# Nanobody substitutions against a PqqD family protein

The target is a PqqD family protein from Eubacteriales.

Target sequence: MKANKDFILREIAGESILLPVGGTAQKMSGLIDLNESGTLLWKRLQEECTERELVEVLLQEYDVDEATAKADVEKFIVRMRENGLIIG

Starting nanobody, numbered sequentially along the chain: QVQLQESGGGLVQPGGSLRLSCAASGFTFSDYNMYWVRQAPEKGLEWVSTISKSGSKTYYKDSVKGRFTVSRDNAKNTLYLQMNSLKPEDAAQYYCARGNSSNSMIRIVSYRGQGTQVTVSS

Folding the sequences together gives this model.
Amino acid sequence: MKANKDFILREIAGESILLPVGGTAQKMSGLIDLNESGTLLWKRLQEECTERELVEVLLQEYDVDEATAKADVEKFIVRMRENGLIIG
Amino acid sequence: QVQLQESGGGLVQPGGSLRLSCAASGFTFSDYNMYWVRQAPEKGLEWVSTISKSGSKTYYKDSVKGRFTVSRDNAKNTLYLQMNSLKPEDAAQYYCARGNSSNSMIRIVSYRGQGTQVTVSS
């Protein structure tokens, strides 16, 4: 899976915003906002990766158990796909 | 229900000024960062400015820095955008949008009003 190239990241006010480029903005009802951990996952998604590799990003950066990291990544992927933010 | 209502748009000459307002209701306004975004014909949605919950930190798209000033009045639940030295490229439908106070990795920062039109005549 990989991030949709029609969106770029901008870090603002301690948050990150995904901004659509080109004509895709007309399809959105609002801006997409990521917290710190969501931002790390988005940065990893700039290159092709697996769900497991996203879990490893969280395990390396946070004091969190594997079950919690897996659940968080699963929720993140669902929300990303719902909003057209990942390919594959 | 979250409601955002933009006003203050209009027709101005290049170099002119407008002050946009966004009246917020249905949520605790002071708990959220707030955003201004705009959409011009044939262009996608464009981020313009962000202001922190307290109003202490402000952020701007590079092309509007020094010309636009975002502010908020948390007692009146109102967000403002002072736009000075307007250029034809600033013409767009302007919307305010609420940030998110959630711990979710991803969330939708949505706008709820019809927006307010800014037109800059040459």

All structures and binding changes here are computational predictions, not measurements.

## 1. M105W, I106Y and Y111V

Combining M105W, I106Y and Y111V in the binder's CDR3 is expected to lower affinity relative to the starting design, our first reference. There, Met105 fills a pocket formed by target Ser37, Gly38, Leu41, Leu58, Asp72 and Phe76, while Ile106 lies against target Ile32, Leu34, Phe76, Arg79 and Met80. Binder Tyr111 makes no consistent contact. The variant cannot be placed reliably, so crowding by the new rings is only an inference.

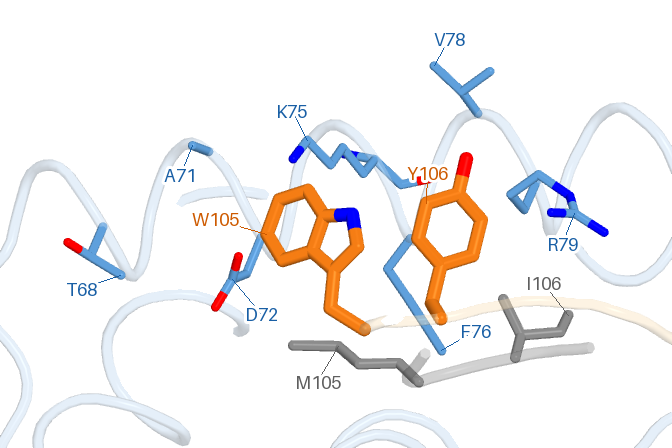
M105W and I106Y overlaid on the earlier pose near target Asp72, Phe76 and Arg79, with old side chains gray, new ones orange and target residues blue. Dashes in these pictures mark polar contacts in a single prediction; some don't hold up in repeat predictions, and the text doesn't count them.

## 2. S104M, M105L and R107S

If the binder takes on S104M, M105L and R107S, its engagement will likely be preserved, and the reference stays. Leu105 reaches less of the pocket, and Ser107 gives up arginine's salt bridges to target Glu15 and Asp33. All three positions keep their backbone hydrogen bonds to target Asn35 or Asp33, which may explain the tolerance.

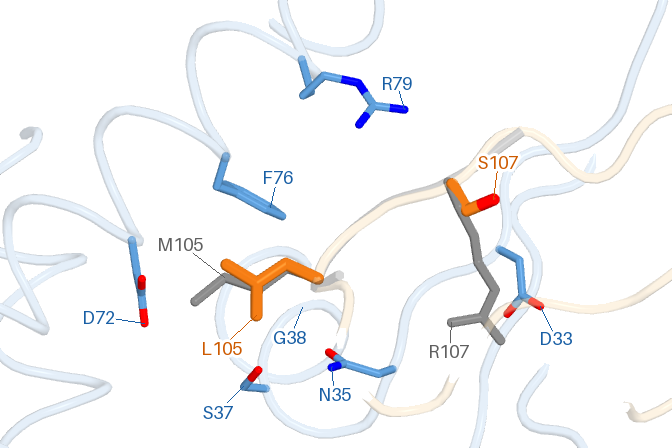
M105L and R107S near target Asp33, Asn35 and Phe76.

## 3. S102G, N103R and S104E

According to the prediction, the S102G, N103R and S104E variant binds better, and it becomes the reference. In CDR3, Gly102 gains a backbone hydrogen bond to target Asn35, Glu104 keeps one, and Arg103 loses the one asparagine made. Binder Asn100 also gains a backbone bond to target Glu15. Glycine may let the loop settle differently, but no substitution is tested alone.

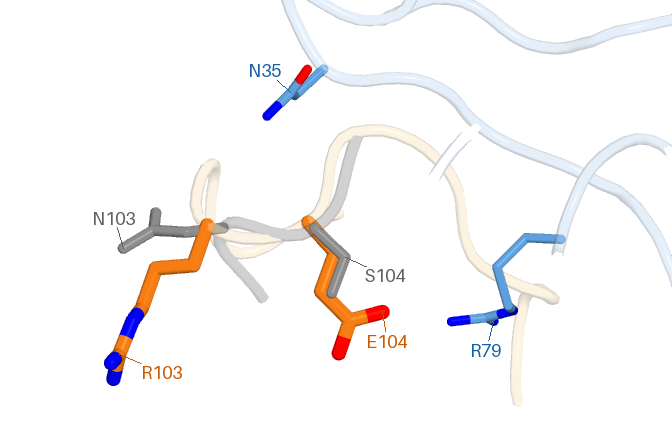
S104E and N103R near target Asn35 and Arg79.

## 4. S52D, I108T and S110G

Introducing S52D, I108T and S110G is expected to raise affinity, and all three carry forward. In CDR2, Asp52 grazes target Ala13, where serine had no lasting contact. In CDR3, Thr108 rests against target Gly30 as isoleucine did, and position 110 still has no regular partner. These contacts do not explain the gain.

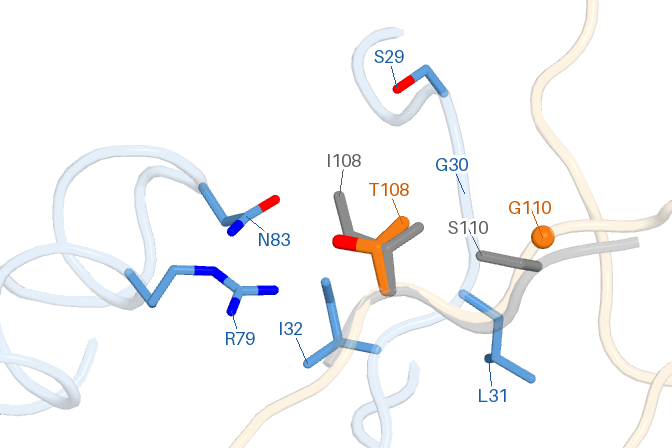
I108T and S110G near target Gly30, Ile32 and Asn83.

## 5. E104T, M105H and I106W

With E104T, M105H and I106W, the binder's engagement will likely be severely impaired. The reference uses these positions to bond with target Asn35 and cover the largely nonpolar surface around target Phe76. No dependable arrangement emerges for the variant. Plausibly, polar histidine suits the pocket poorly, or tryptophan is too bulky beside it.

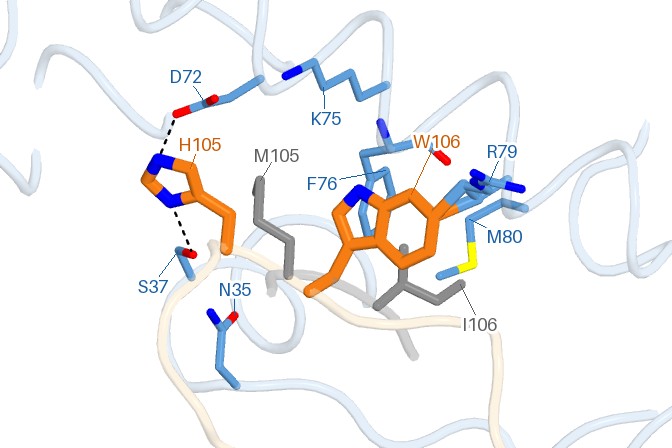
M105H and I106W near target Asn35, Phe76 and Met80.

## 6. K53P

The K53P variant is predicted to bind worse than the reference. Neither residue at this CDR2 position consistently touches the target, yet hydrogen bonds disappear between binder Asn33 and target Ala13, and between binder Tyr35 and target Asp33. Proline restricts the backbone and may shift neighboring residues.

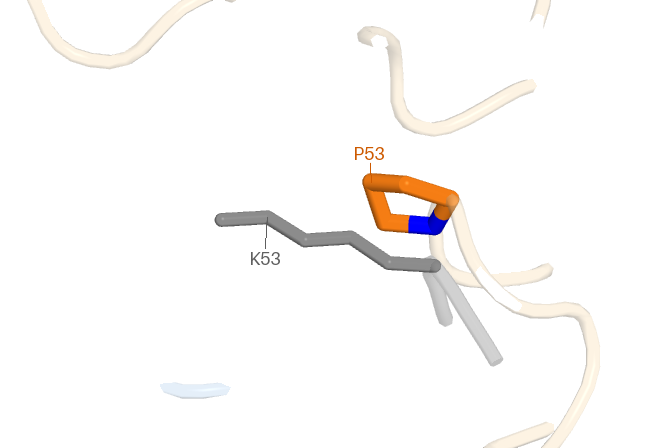
K53P, with no target residue near enough to draw.

## 7. G99H, N100Y and T108Y

Placing G99H, N100Y and T108Y in CDR3 is expected to lower affinity sharply. His99 adds hydrogen bonds to target Glu15 and Ser16, and Tyr108 trades contact with target Gly30 for Ile32 and Asn83. However, Tyr100 loses asparagine's side-chain bond to target Asp33 and its backbone bond to Glu15, while binder Tyr35 and Tyr59 also lose hydrogen bonds. The new contacts apparently cannot compensate for a disturbed polar network.

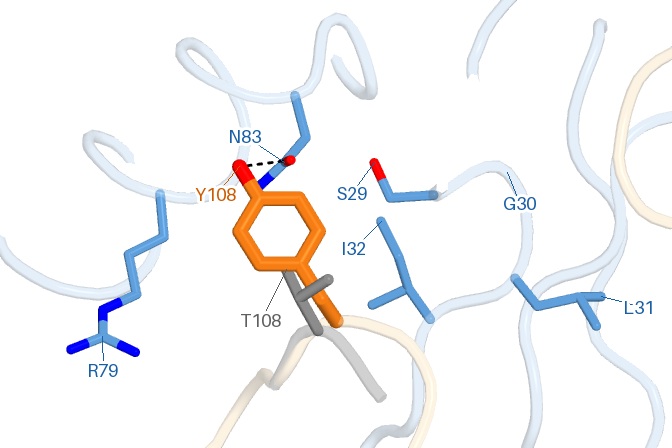
T108Y near target Gly30, Ile32 and Asn83.

## 8. S101G

If the binder takes on S101G, its engagement will likely be enhanced, and this design becomes the reference. Ser101 had no stable partner, whereas the Gly101 backbone hydrogen-bonds to target Glu15. Next to it in CDR3, Asn100 gains a backbone bond to target Asp33 and contact with Asn35. Glycine permits backbone angles that other residues disfavor, probably helping the loop fit this polar patch.

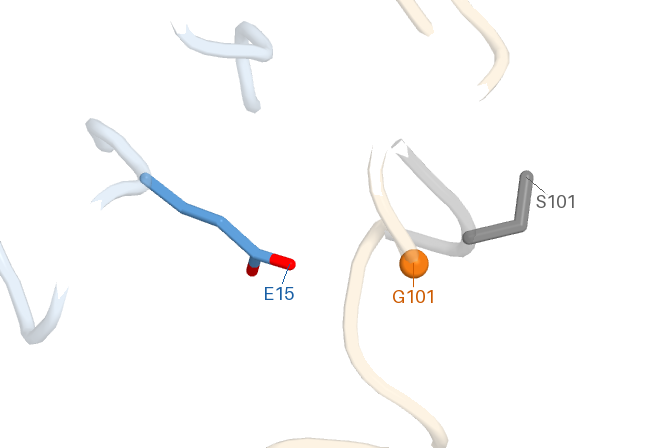
S101G beside target Glu15.

## 9. Y59V, G101R and M105T

According to the prediction, the Y59V, G101R and M105T variant binds far worse. In the reference, CDR2's Tyr59 lies against target Ile12 and Ala13 and bonds to the latter's backbone. The variant's position is uncertain, and losing that ring, the flexible glycine or methionine's reach into the pocket could each contribute.

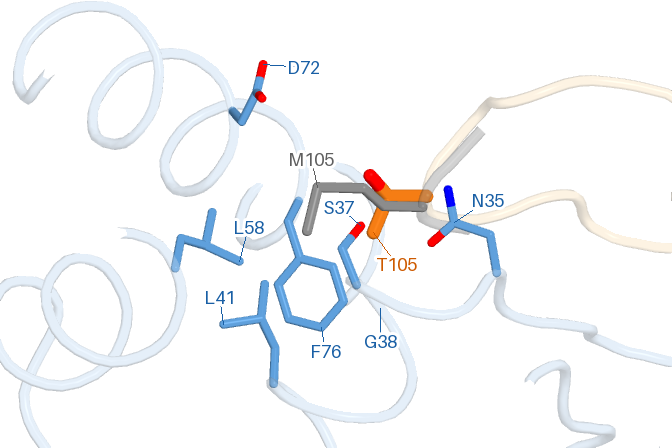
M105T near target Leu41, Leu58 and Phe76.

## 10. N100H, G102T and M105P

Together, N100H, G102T and M105P are expected to lower affinity greatly. All three original residues contact target Asn35, but the variant yields no trustworthy complex for comparison. Proline lacks an amide hydrogen and could disrupt backbone pairing with Asn35, although the other substitutions may matter as much.

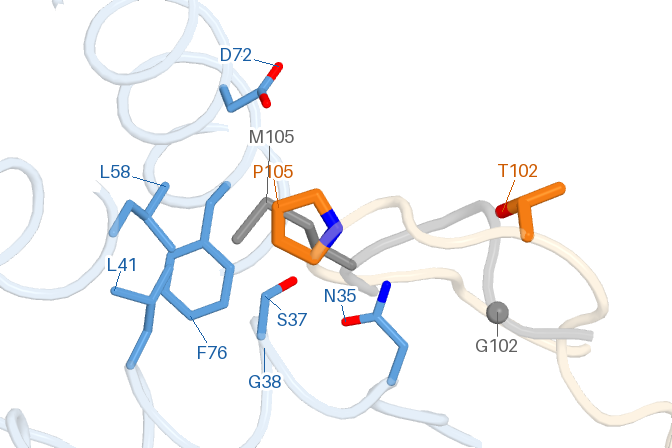
M105P and G102T near target Asn35, Ser37 and Phe76.

## 11. N100H

With N100H alone, engagement will likely be strongly impaired. His100 touches target Asp33, Leu34 and Asn35 but makes none of asparagine's hydrogen bonds to Glu15 and Asp33. Binder Met105 also loses contact with target Leu58. The compact amide seems to provide a bonding geometry that a ring cannot reproduce.

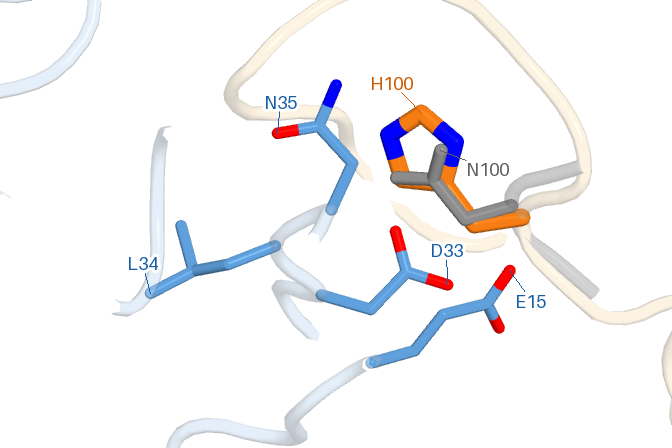
N100H among target Glu15, Asp33, Leu34 and Asn35.

## 12. G102T, E104M and I106G

The G102T, E104M and I106G variant is predicted to bind far worse, and its binding mode is unresolved. Gly106 removes the side chain that covered target Ile32, Leu34 and Phe76, while Thr102 may hinder the backbone bond to target Asn35. Met104 is a weaker suspect, since it keeps its own bond to Asn35 in design 2.

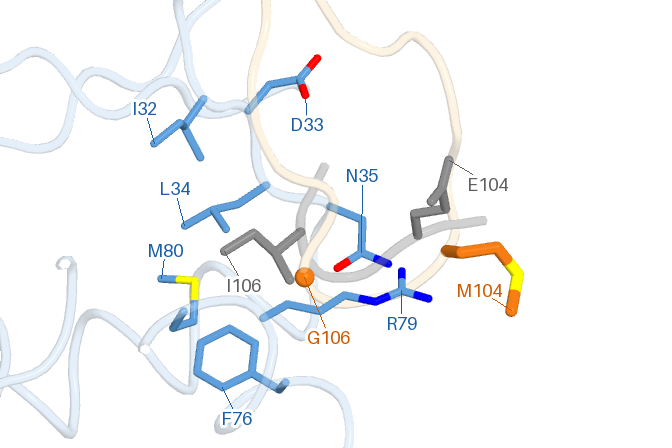
I106G and E104M near target Ile32, Leu34, Asn35 and Phe76.

## 13. T50I, M105S and T108I

Making T50I, M105S and T108I in the binder is expected to lower affinity substantially. Ile50 in CDR2 keeps threonine's contact with target Ile12, and Ile108 sits more fully against target Ile32 and Asn83. Ser105 retains the backbone bond to target Asn35 but loses all of methionine's packing. The emptied pocket is the likeliest cause, though it is not isolated.

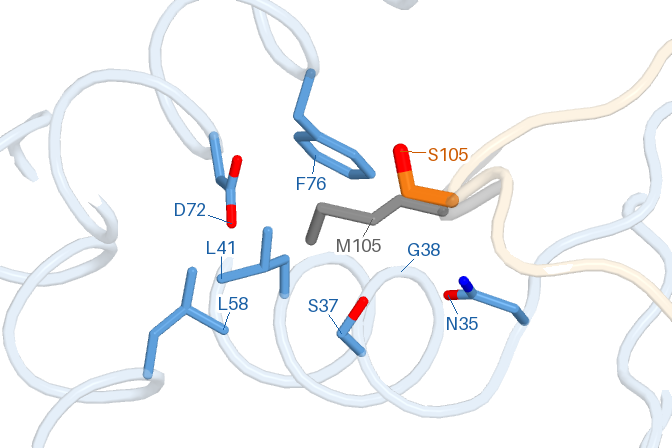
M105S near target Asn35, Leu41, Leu58 and Phe76.

## 14. Y35L, N100V and V109G

If the binder takes on Y35L, N100V and V109G, engagement will likely be greatly weakened. In the reference, CDR1's Tyr35 and CDR3's Asn100 both hydrogen-bond to target Glu15 and Asp33, while binder Val109 meets target Leu31 through backbone and side chain. The variant has no reliable placement, but nonpolar leucine and valine presumably suit the acidic pair poorly.

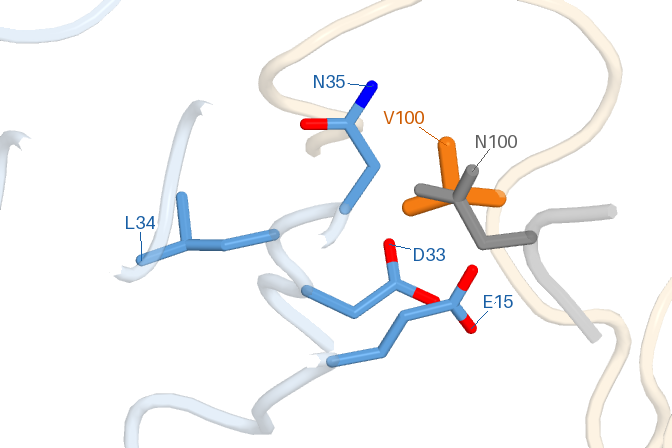
N100V near target Glu15, Asp33 and Asn35.

## 15. Y59V, I106M and T108Y

According to the prediction, the Y59V, I106M and T108Y variant binds about as well as the reference, which is retained. Val59 keeps target Ile12 but loses Ala13. Met106 covers most of isoleucine's patch, losing target Phe76 and adding a backbone bond to Arg79. Tyr108 hydrogen-bonds to target Asn83, which threonine only brushed. Gains may offset losses, and the result suggests that Y59V and T108Y need not be behind the drops in designs 9 and 7.

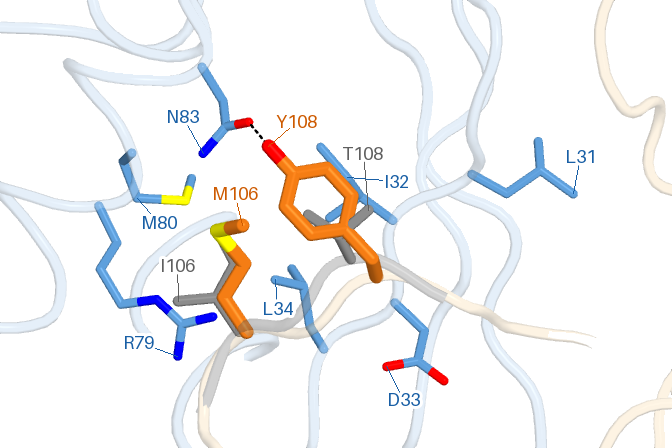
I106M and T108Y near target Ile32, Arg79 and Asn83.

## 16. R103L

R103L in the binder is expected to lower affinity sharply. Both residues only skim target Asn35, so direct contacts do not explain the result. Binder Tyr35 loses its bond to target Asp33, hinting at an indirect effect.

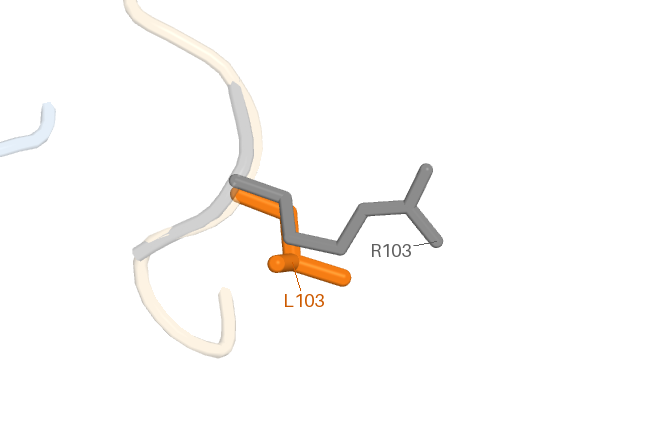
R103L, with no target residue within drawing distance.

## What this target wants from a binder

Design 8 is the best overall and is predicted to bind far better than the start. It carries S52D, S101G, S102G, N103R, S104E, I108T and S110G.

Final sequence: QVQLQESGGGLVQPGGSLRLSCAASGFTFSDYNMYWVRQAPEKGLEWVSTIDKSGSKTYYKDSVKGRFTVSRDNAKNTLYLQMNSLKPEDAAQYYCARGNGGREMIRTVGYRGQGTQVTVSS

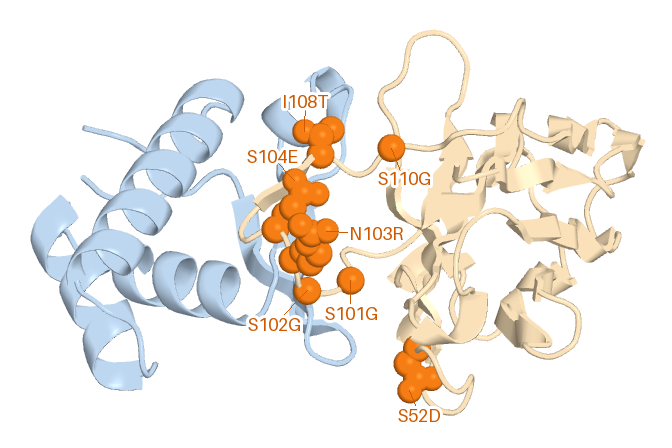
The final complex, with the target pale blue, the binder pale orange and side chains that differ from the start as orange spheres.

The predictions favor a CDR3 whose backbone bonds to target Glu15, Leu31, Asp33 and Asn35, with glycine at binder position 101 and perhaps 102. They favor Asn100, and probably Tyr35, as hydrogen-bond partners for the target's acidic pair. Binder Trp47, Thr50 and Tyr59 cover the surface around target Ile12.

Binder positions 105 and 106 appear to need medium-sized, nonaromatic, hydrophobic side chains: methionine or leucine at 105, and isoleucine or methionine at 106. Designs with rings or small residues there all fare worse, though always alongside other substitutions. Positions 104, 107 and 108 seem more permissive.

The predictions disfavor N100H, which removes hydrogen bonds, and also K53P and R103L, even though those two positions make little or no contact with the target.